Biochemist: The most distinctive residue at this site is a histidine, the only one there, set in a helix between charged and greasy neighbours. The target is a twin-arginine translocation signal domain-containing protein from Pacificispira spongiicola, and the binder is a 92-residue minibinder.
Target sequence: MNTVTKTSTRRSILKGSAAALAGAALVSTTAKAATSDPHPVWLAELTAMRAEGKKQIEPIYRDLEKRFAGHRGTEDHIRACVAAVSPAAADFSNRHGARAAELERLILSTPAKTVAGIKAQVGMACDRSNNSSALYPSYDYWDVLRAVEASLAEMA
Starting binder, our first parent: MKKLYEAKIIINGEDMPPWVMKRLIREVIRAVNNEFGVKAPAKIRVRRLKNGNLLVTIRYLVDREIEEVADVLEKYASLLTDSPITLVIREV

In silico complex, binder last:
């Protein structure tokens, strides 16, 4: 018997707060040159936003490691980490999640016209920060493959 | 003799970033090791699934039986969230 399946602790978690606002300000400054794509600019903004989230959360976790020096790997330490970090992660997602998802949508739904544009579409998926980001990707790899296929069709 | 286990944990409805969850799982593994009185190595990967859930994959090398590992791992992993979790573990 090599497999054990368990379903454990059940509780309801209430998640309040939807902050909905902002227009699409991207319209005002996009694409000028016939041979350029907006994708690299969108990716740069997305990457910076994800890096900012990590910079905001990392010190919280390091402080907890100091406070629990000698008690690491205890129930109290784990509970304290969850209590301190979860609200910070949720707050960052509430402030920036909609913009990040919009950037991801723009990168994937806008066919690229240049190699640099396609590189941005692929680079978003291959970016190590997607796996370690404070913000969650709103897409999967199939979405990226479809976007690249559409971009290549436009360039043909 | 040490056995290599692969545990998969699905954490439903969690808004935690994957890298944060990975850090928390390191502390869970430390707690499991403390309970077993060992310093067994583990490899941890965390991915966001399309439905928003986190998939935690742990490769854990320890001289314990699968039921004992499952019970202790589930105990400490349940501290990470108030939501239900699903744990599946197998010997590799």
């Amino acid at each position: 018997m090599n497999t054990v399946t368990k379903t454990s602790t059940r509780r309801s978690i209430l998640k309040g707060s939807a902050a909905a606002l902002a227009g699409a300000a991207l319209v005002s400054t996009t694409a000028k040159a016939a041979t350029s794509d907006p994708h690299p600019v969108w990716l740069a903004e997305l990457t910076a936003m994800r890096a900012e989230g990590k910079k905001q959360i990392e010190p919280i976790y390091r402080d907890l490691e100091k406070r629990f020096a000698g008690h690491r790997g205890t129930e109290d330490h784990i509970r304290a980490c969850v209590a301190a970090v979860s609200p910070a992660a949720a707050d960052f997602s509430n402030r920036h999640g909609a913009r990040a998802a919009e950037l991801e949508r723009l990168i994937l739904s806008t066919p690229a016209k240049t190699v640099a544009g396609i590189k941005a579409q692929v680079g978003m998926a291959c970016d190590r920060s997607n796996n370690s980001s404070a913000l969650y990707p709103s897409y999967d790899y199939w979405d990226v493959l479809r976007a690249v296929e559409a971009s290549l069709a436009e360039m043909a | 003799m040490k056995k290599l286990y692969e545990a998969k944990i699905i954490i439903n409805g969690e808004d935690m970033p994957p890298w944060v969850m990975k850090r928390l799982i390191r502390e869970v593994i430390r707690a499991v090791n403390n309970e077993f009185g060992v310093k067994a190595p583990a490899k941890i990967r965390v991915r966001r699934l399309k439905n928003g859930n986190l998939l935690v994959t742990i490769r854990y090398l320890v001289d314990r039986e699968i039921e004992e590992v499952a019970d202790v791992l589930e105990k400490y992993a349940s501290l990470l969230t108030d939501s239900p979790i699903t744990l599946v573990i197998r010997e590799v």
What should a reader know before we change anything?

Structural biologist: That histidine is the target's His77. Binder helix 1 lies across its neighbourhood, with Glu27 reaching His77 and Arg72, Leu24 on Cys81 and Val82, and Trp19 near Ile57 and Ser132. Everything here, structures and outcomes alike, is computed by a prediction model rather than measured, and real binding may differ.

Biochemist: Start in strand 4 of the binder. What's the verdict on V88T?

Structural biologist: Neutral: predicted binding is unchanged, so the parent stays. Val88 packs on the target's Thr5, and Thr88 has no steady contact. The two side chains are similar in size, and neighbouring strand residues pair through their backbones, which probably limits the cost.

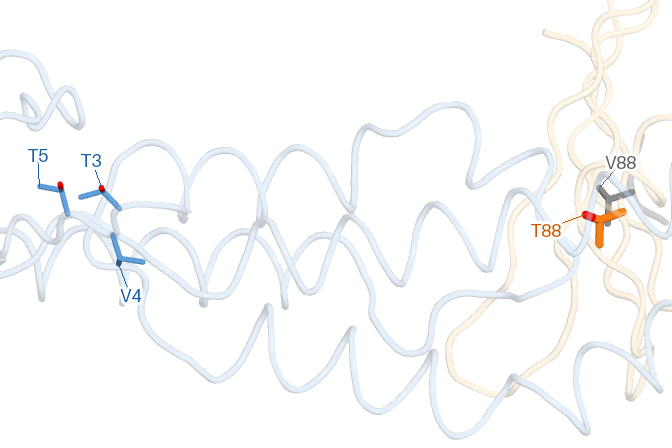
V88T on the binder, old side chain gray and new one orange, with the target's Thr3, Val4 and Thr5 in blue. Only one of the repeated predictions is pictured each time, with dashes for its possible hydrogen bonds; the description keeps to bonds found in a majority of the models.

Biochemist: Next, the loop just before helix 1. If we swap in the P17D variant, does the binder hold onto the target any differently?

Structural biologist: Yes, it is predicted to lose some hold, and the parent stays. Pro17 packs on the target's Ala134. Asp17 touches Ala134 and Leu135, and its side chain hydrogen-bonds to the backbone of Leu135 and Tyr136. But the pose shifts, and Glu27 loses its bond to the Gly73 backbone, as Lys50 does its salt bridge with Asp143. A charge probably suits this largely nonpolar patch poorly, even with new hydrogen bonds.

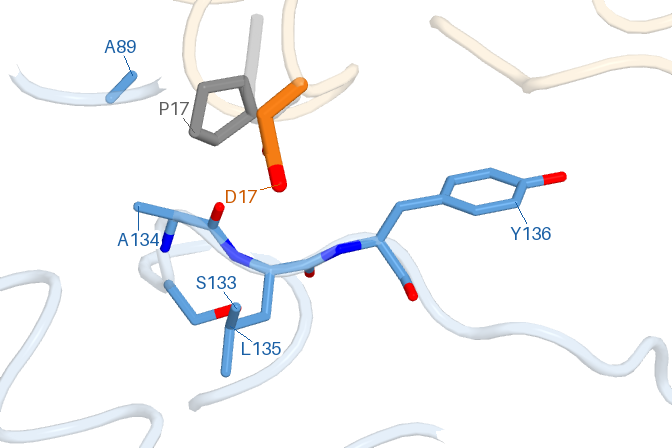
P17D beside the target's Ala89, Ser133, Ala134, Leu135 and Tyr136.

Biochemist: Imagine a binder that differs from the parent only by R48K, in strand 2. How would its affinity compare?

Structural biologist: Comparable, by prediction, so the parent is kept. Arg48 packs on the target's Tyr136, and so does Lys48. Both are long and positively charged, which likely explains the tolerance. Lys50's salt bridge with Asp143 disappears here too, at no visible cost.

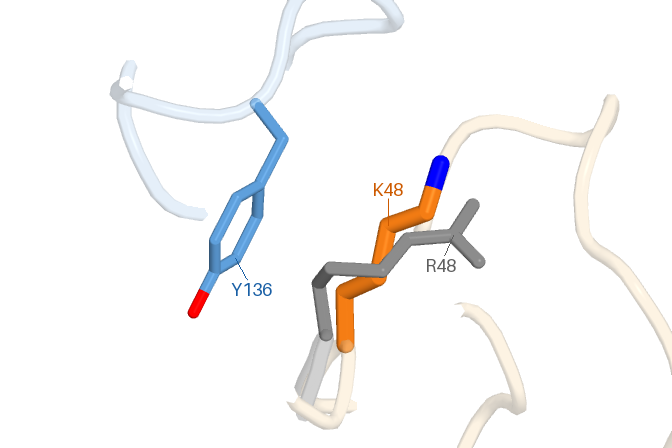
R48K next to the target's Tyr136.

Biochemist: Now three mutations together: L24I and E27A in helix 1, with R48L in strand 2. Does this variant retain less affinity than the parent?

Structural biologist: Yes, far less is predicted, and the parent stands. The model finds no pose it trusts, so there are no new contacts to read. In the parent, Leu24 packs on Cys81 and Val82, Arg48 on Tyr136, and Glu27 forms a salt bridge with Arg72 and hydrogen bonds to His77 and the Gly73 backbone. Alanine can't replace that charge, a plausible part of the loss, but the step can't divide the blame.

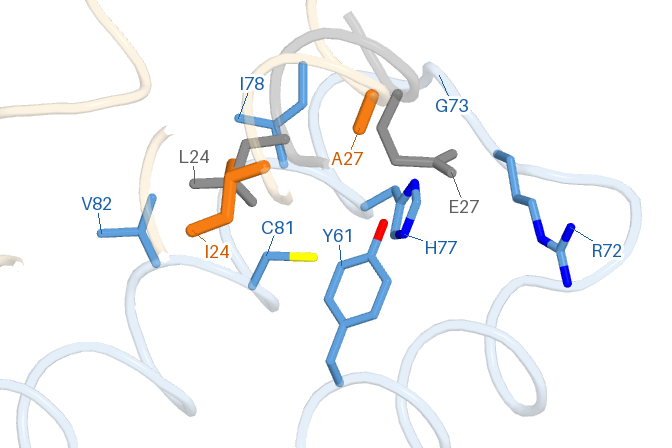
L24I and E27A, with the target's Tyr61, Arg72, Gly73, His77, Ile78, Cys81 and Val82.

Biochemist: Take E27V with Y76I, the latter in helix 2. Is that an improvement or a regression?

Structural biologist: A regression, in the model's estimate, and it isn't carried forward. The binder adopts a different pose, in which Val27 packs on the target's Glu149 and Glu27's links to Arg72, Gly73 and His77 are gone. Tyr76 has only a marginal contact with Ile78, and Ile76 has none that lasts. Valine's lack of charge probably matters at position 27, though the mutations aren't separated.

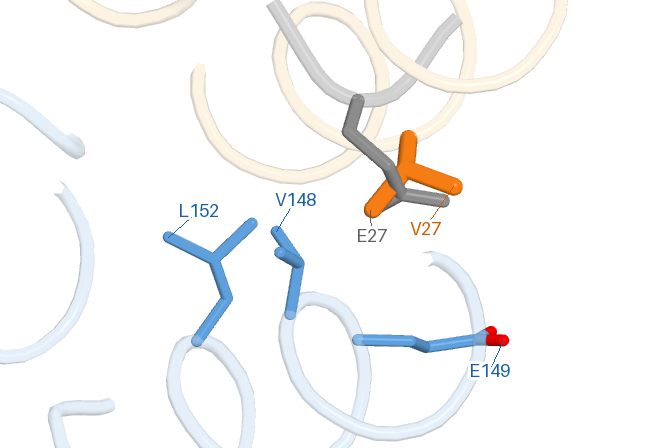
E27V, with the old binder laid onto the new pose, near the target's Val148, Glu149 and Leu152.

Biochemist: Back to the parent, with P17S and P18S at the start of helix 1 and P84W in a distant loop. What's the verdict?

Structural biologist: Unfavourable, with much weaker binding predicted; the parent remains. Ser17 only grazes Ser133, Ala134 and Leu135, where Pro17 packs on Ala134. Pro18's slight contact with Asn131 vanishes, as does Pro84's packing on Arg10. The pose shifts, costing Asn34's bond to the Gly73 backbone and Lys50's salt bridge with Asp143, while Val28 gains Ile78 and Leu79 gains the target's Arg79. Small, polar serines probably cover the surface less well, but tryptophan's share is unknown.

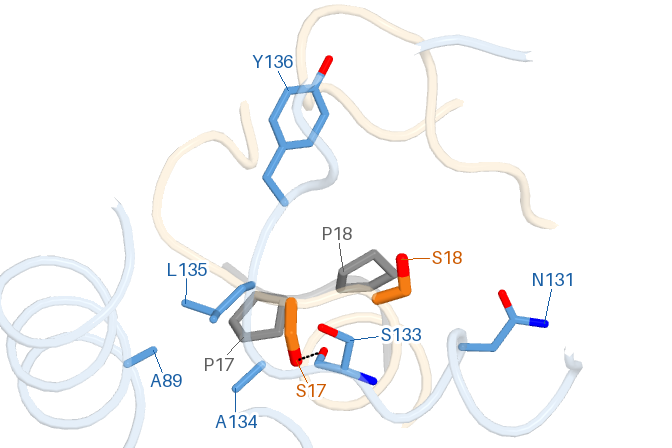
P17S and P18S, with the target's Ala89, Asn131, Ser133, Ala134, Leu135 and Tyr136.

Biochemist: Staying in helix 1, if we swap in L24W, R30W and A31Q together, does the binder hold on any differently?

Structural biologist: Yes, it is expected to lose hold badly, so the parent stays. Again there is no trustworthy pose. In the parent, Leu24 packs on Cys81 and Val82, Ala31 on Gly73, and Arg30 on Arg72 and Gly73, despite sharing Arg72's charge. Three larger side chains may simply not fit, but which one does the harm is unresolved.

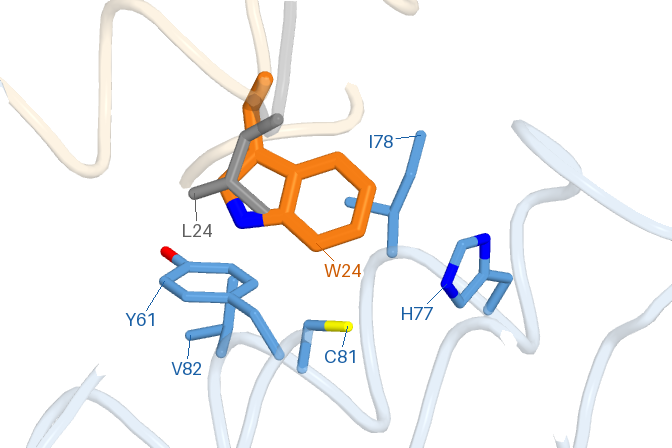
L24W, with the target's Tyr61, His77, Ile78, Cys81 and Val82.

Biochemist: Imagine the parent changed only by S83L, in the loop after helix 2. How does its affinity compare?

Structural biologist: Higher than the reference, by prediction, so S83L joins the parent. Neither Ser83 nor Leu83 has a steady target contact. The pose shifts: Trp19 gains packing on Gly53 and Tyr76 on Ile78, Arg45 comes near the like-charged Arg128, and Lys50 stops packing on Asp140. These contacts don't clearly explain the gain.

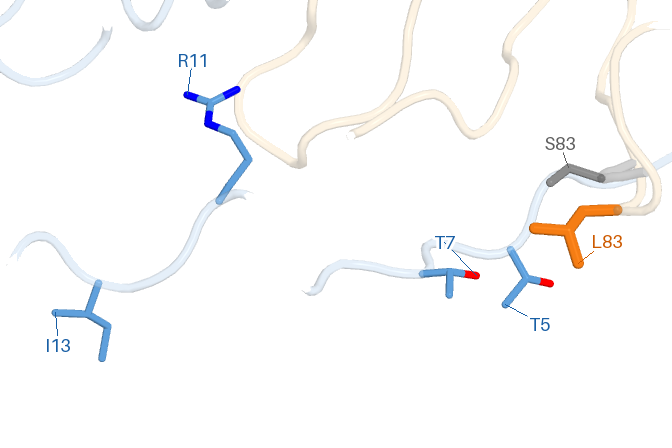
S83L, with the target's Thr5, Thr7, Arg11 and Ile13.

Biochemist: On that new parent, try R45K in strand 2. Does it retain less affinity?

Structural biologist: No, it is predicted to retain about the same, and the parent is unchanged. Arg45 sits near the target's Arg128; Lys45 has no steady contact, and the pose shifts. Leaving a like charge probably gives up little attraction.

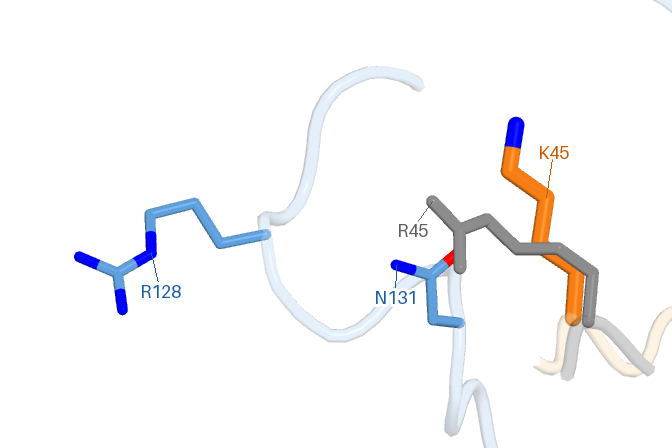
R45K, with the target's Arg128 and Asn131.

Biochemist: Two helix 1 residues become tyrosine: W19Y and R30Y. Improvement or regression?

Structural biologist: A marked regression, on the prediction, and neither is kept. Trp19 packs on Gly53, Lys54 and Ile57 and pairs backbone to backbone with Ser132. Tyr19 packs on Lys54 and Ser132 and hydrogen-bonds to Glu58. Tyr30 still packs on Arg72 and Gly73, but Asn34 loses its bond to the Gly73 backbone; Val20 gains Val85. Tyrosine's smaller aromatic surface may be the weakness at position 19, though R30Y could contribute.

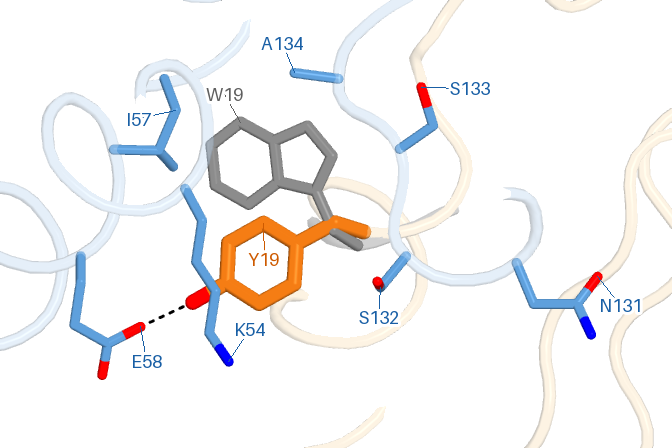
W19Y in the pair with R30Y, near the target's Lys54, Ile57, Glu58, Asn131, Ser132, Ser133 and Ala134.

Biochemist: What's the verdict on W19Y when it comes with R48K instead?

Structural biologist: Unfavourable, with weaker binding predicted, so the parent stays. Tyr19 now packs on Ile57, Ser132, Ser133 and Ala134, and Lys48 packs on Tyr136. The shifted pose adds Pro18 on Tyr136 and Val20 on Val85, but loses Arg23's salt bridge with Glu65 and Leu24's packing on Tyr61. R48K alone was neutral on the earlier parent, so suspicion falls on the smaller tyrosine, without proof.

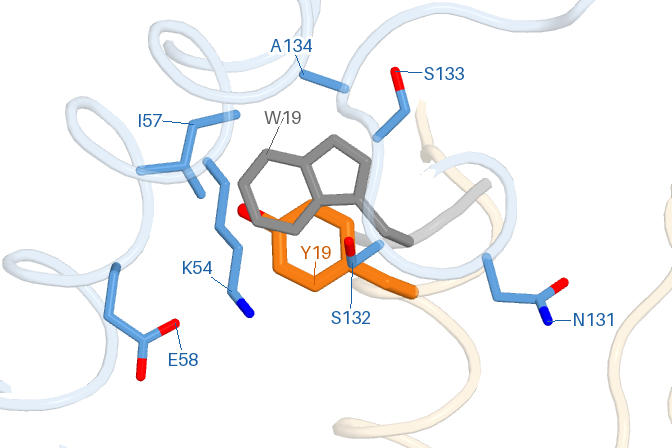
W19Y in the pair with R48K, near the target's Lys54, Ile57, Glu58, Asn131, Ser132, Ser133 and Ala134.

Biochemist: If we swap in K22L from helix 1, R47N from strand 2 and K50A from the loop after it, does the hold change?

Structural biologist: Yes, it is predicted to weaken, and the parent is retained. Position 22 has no steady contact before or after. Arg47 loses a light touch on Tyr139 and Asp140. Lys50 gives up its salt bridge with Asp143, and Ala50 just brushes Asp140. Asp15 also leaves Ala90 as the pose shifts. Losing positive charge near Asp140 and Asp143 is a likely factor, but the three aren't separated.

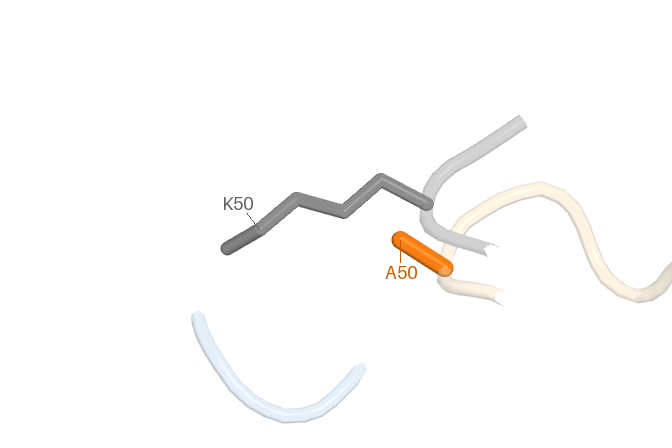
K50A, with the old binder laid onto the new pose; no target residue is close enough to be drawn.

Biochemist: Imagine the parent with A31V in helix 1, L79Y in helix 2 and L87K in strand 4. How does its affinity compare?

Structural biologist: Higher, the model predicts, and all three enter the parent. Val31 still packs on Gly73, Tyr79 still packs on Glu75 and Ile78, and position 87 has no steady contact either way. The pose shifts: Asp15 hydrogen-bonds to Tyr136, Met16 packs on Val82 and Pro17 on Ile57, while Trp19 leaves Gly53 and Arg23 loses its salt bridge with Glu58. The gain can't be assigned to one mutation.

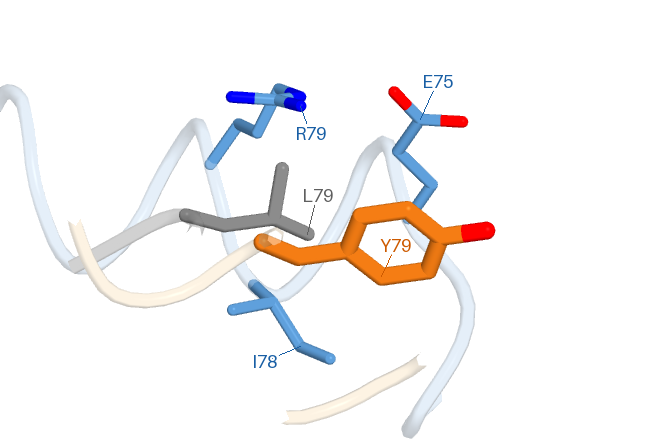
L79Y, with the target's Glu75, Ile78 and Arg79.

Biochemist: That leaves a tyrosine at binder position 79. Does Y79K retain less affinity than this parent?

Structural biologist: Yes, less is predicted, so Tyr79 stays. Lys79 packs on Glu75 and forms a salt bridge with it, and its backbone hydrogen-bonds to the target's Arg79, but the packing on Ile78 is gone. Met16 gains Ser86 and Val31 gains Thr74. The salt bridge apparently doesn't repay the lost nonpolar contact.

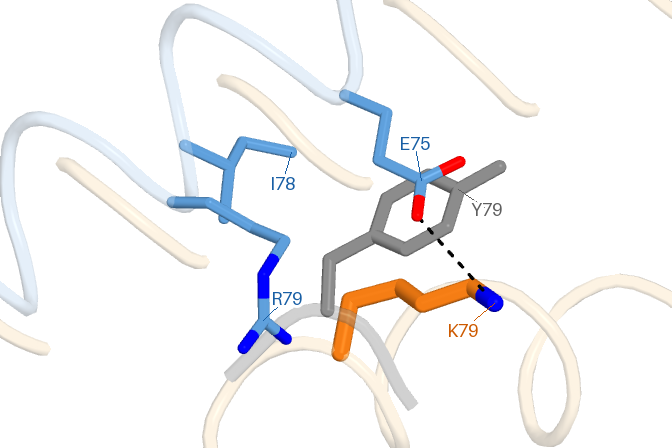
Y79K, with the target's Glu75, Ile78 and Arg79.

Biochemist: And V20T with R23K, both in helix 1: improvement or regression?

Structural biologist: An improvement, by prediction, and both are carried forward. Thr20 keeps Tyr61 but drops Val85. Lys23 still packs on Tyr61 near the like-charged Arg62, and adds a salt bridge with Glu65. Leu24 gains His77 and Ile78, and Val28 gains Gly73. The new charge pairing may help, but the two mutations aren't separated.

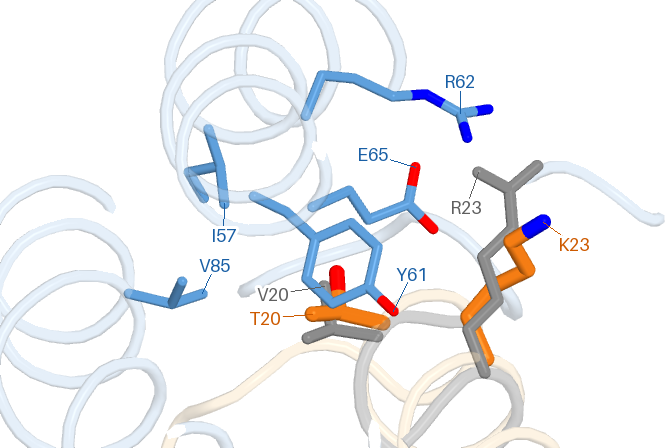
V20T and R23K, with the target's Ile57, Tyr61, Arg62, Glu65 and Val85.

Biochemist: So which design stands as the overall best?

Structural biologist: This one, carrying V20T, R23K, A31V, L79Y, S83L and L87K, and predicted to bind far better than the start.
Final binder: MKKLYEAKIIINGEDMPPWTMKKLIREVIRVVNNEFGVKAPAKIRVRRLKNGNLLVTIRYLVDREIEEVADVLEKYASYLTDLPITKVIREV

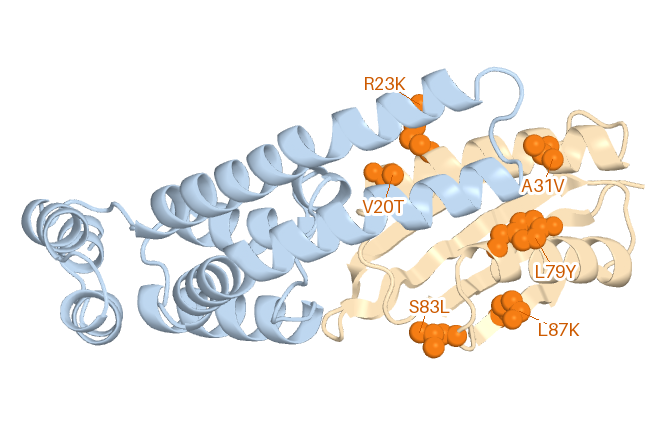
The whole final complex, target pale blue and binder pale orange, with side chains that differ from the start as orange spheres.

Biochemist: What does this target want from a binder?

Structural biologist: The predictions favour a nonpolar core on helix 1, flanked by well-placed charges. Position 17 favours proline against Ile57 and Ala134; aspartate alone weakens it. Position 19 favours tryptophan, since both pairs containing tyrosine do worse. Leucine at 24 suits His77, Ile78 and Cys81, while isoleucine and tryptophan appear only in failed combinations. Position 31 accepts small, nonpolar valine against Gly73.

For charge, keep glutamate at 27, near Arg72; both combinations that remove it do worse. Lysine works at 23, facing Glu65, and at 50, facing Asp143, though losing the latter bridge isn't always costly. Position 48 takes arginine or lysine on Tyr136. At 79, choose tyrosine over lysine to cover Ile78.

Avoid trading nonpolar contact for a lone polar bond, and avoid stacking several bulky changes on helix 1. And remember S83L: a residue with no steady target contact can still shift the predicted result.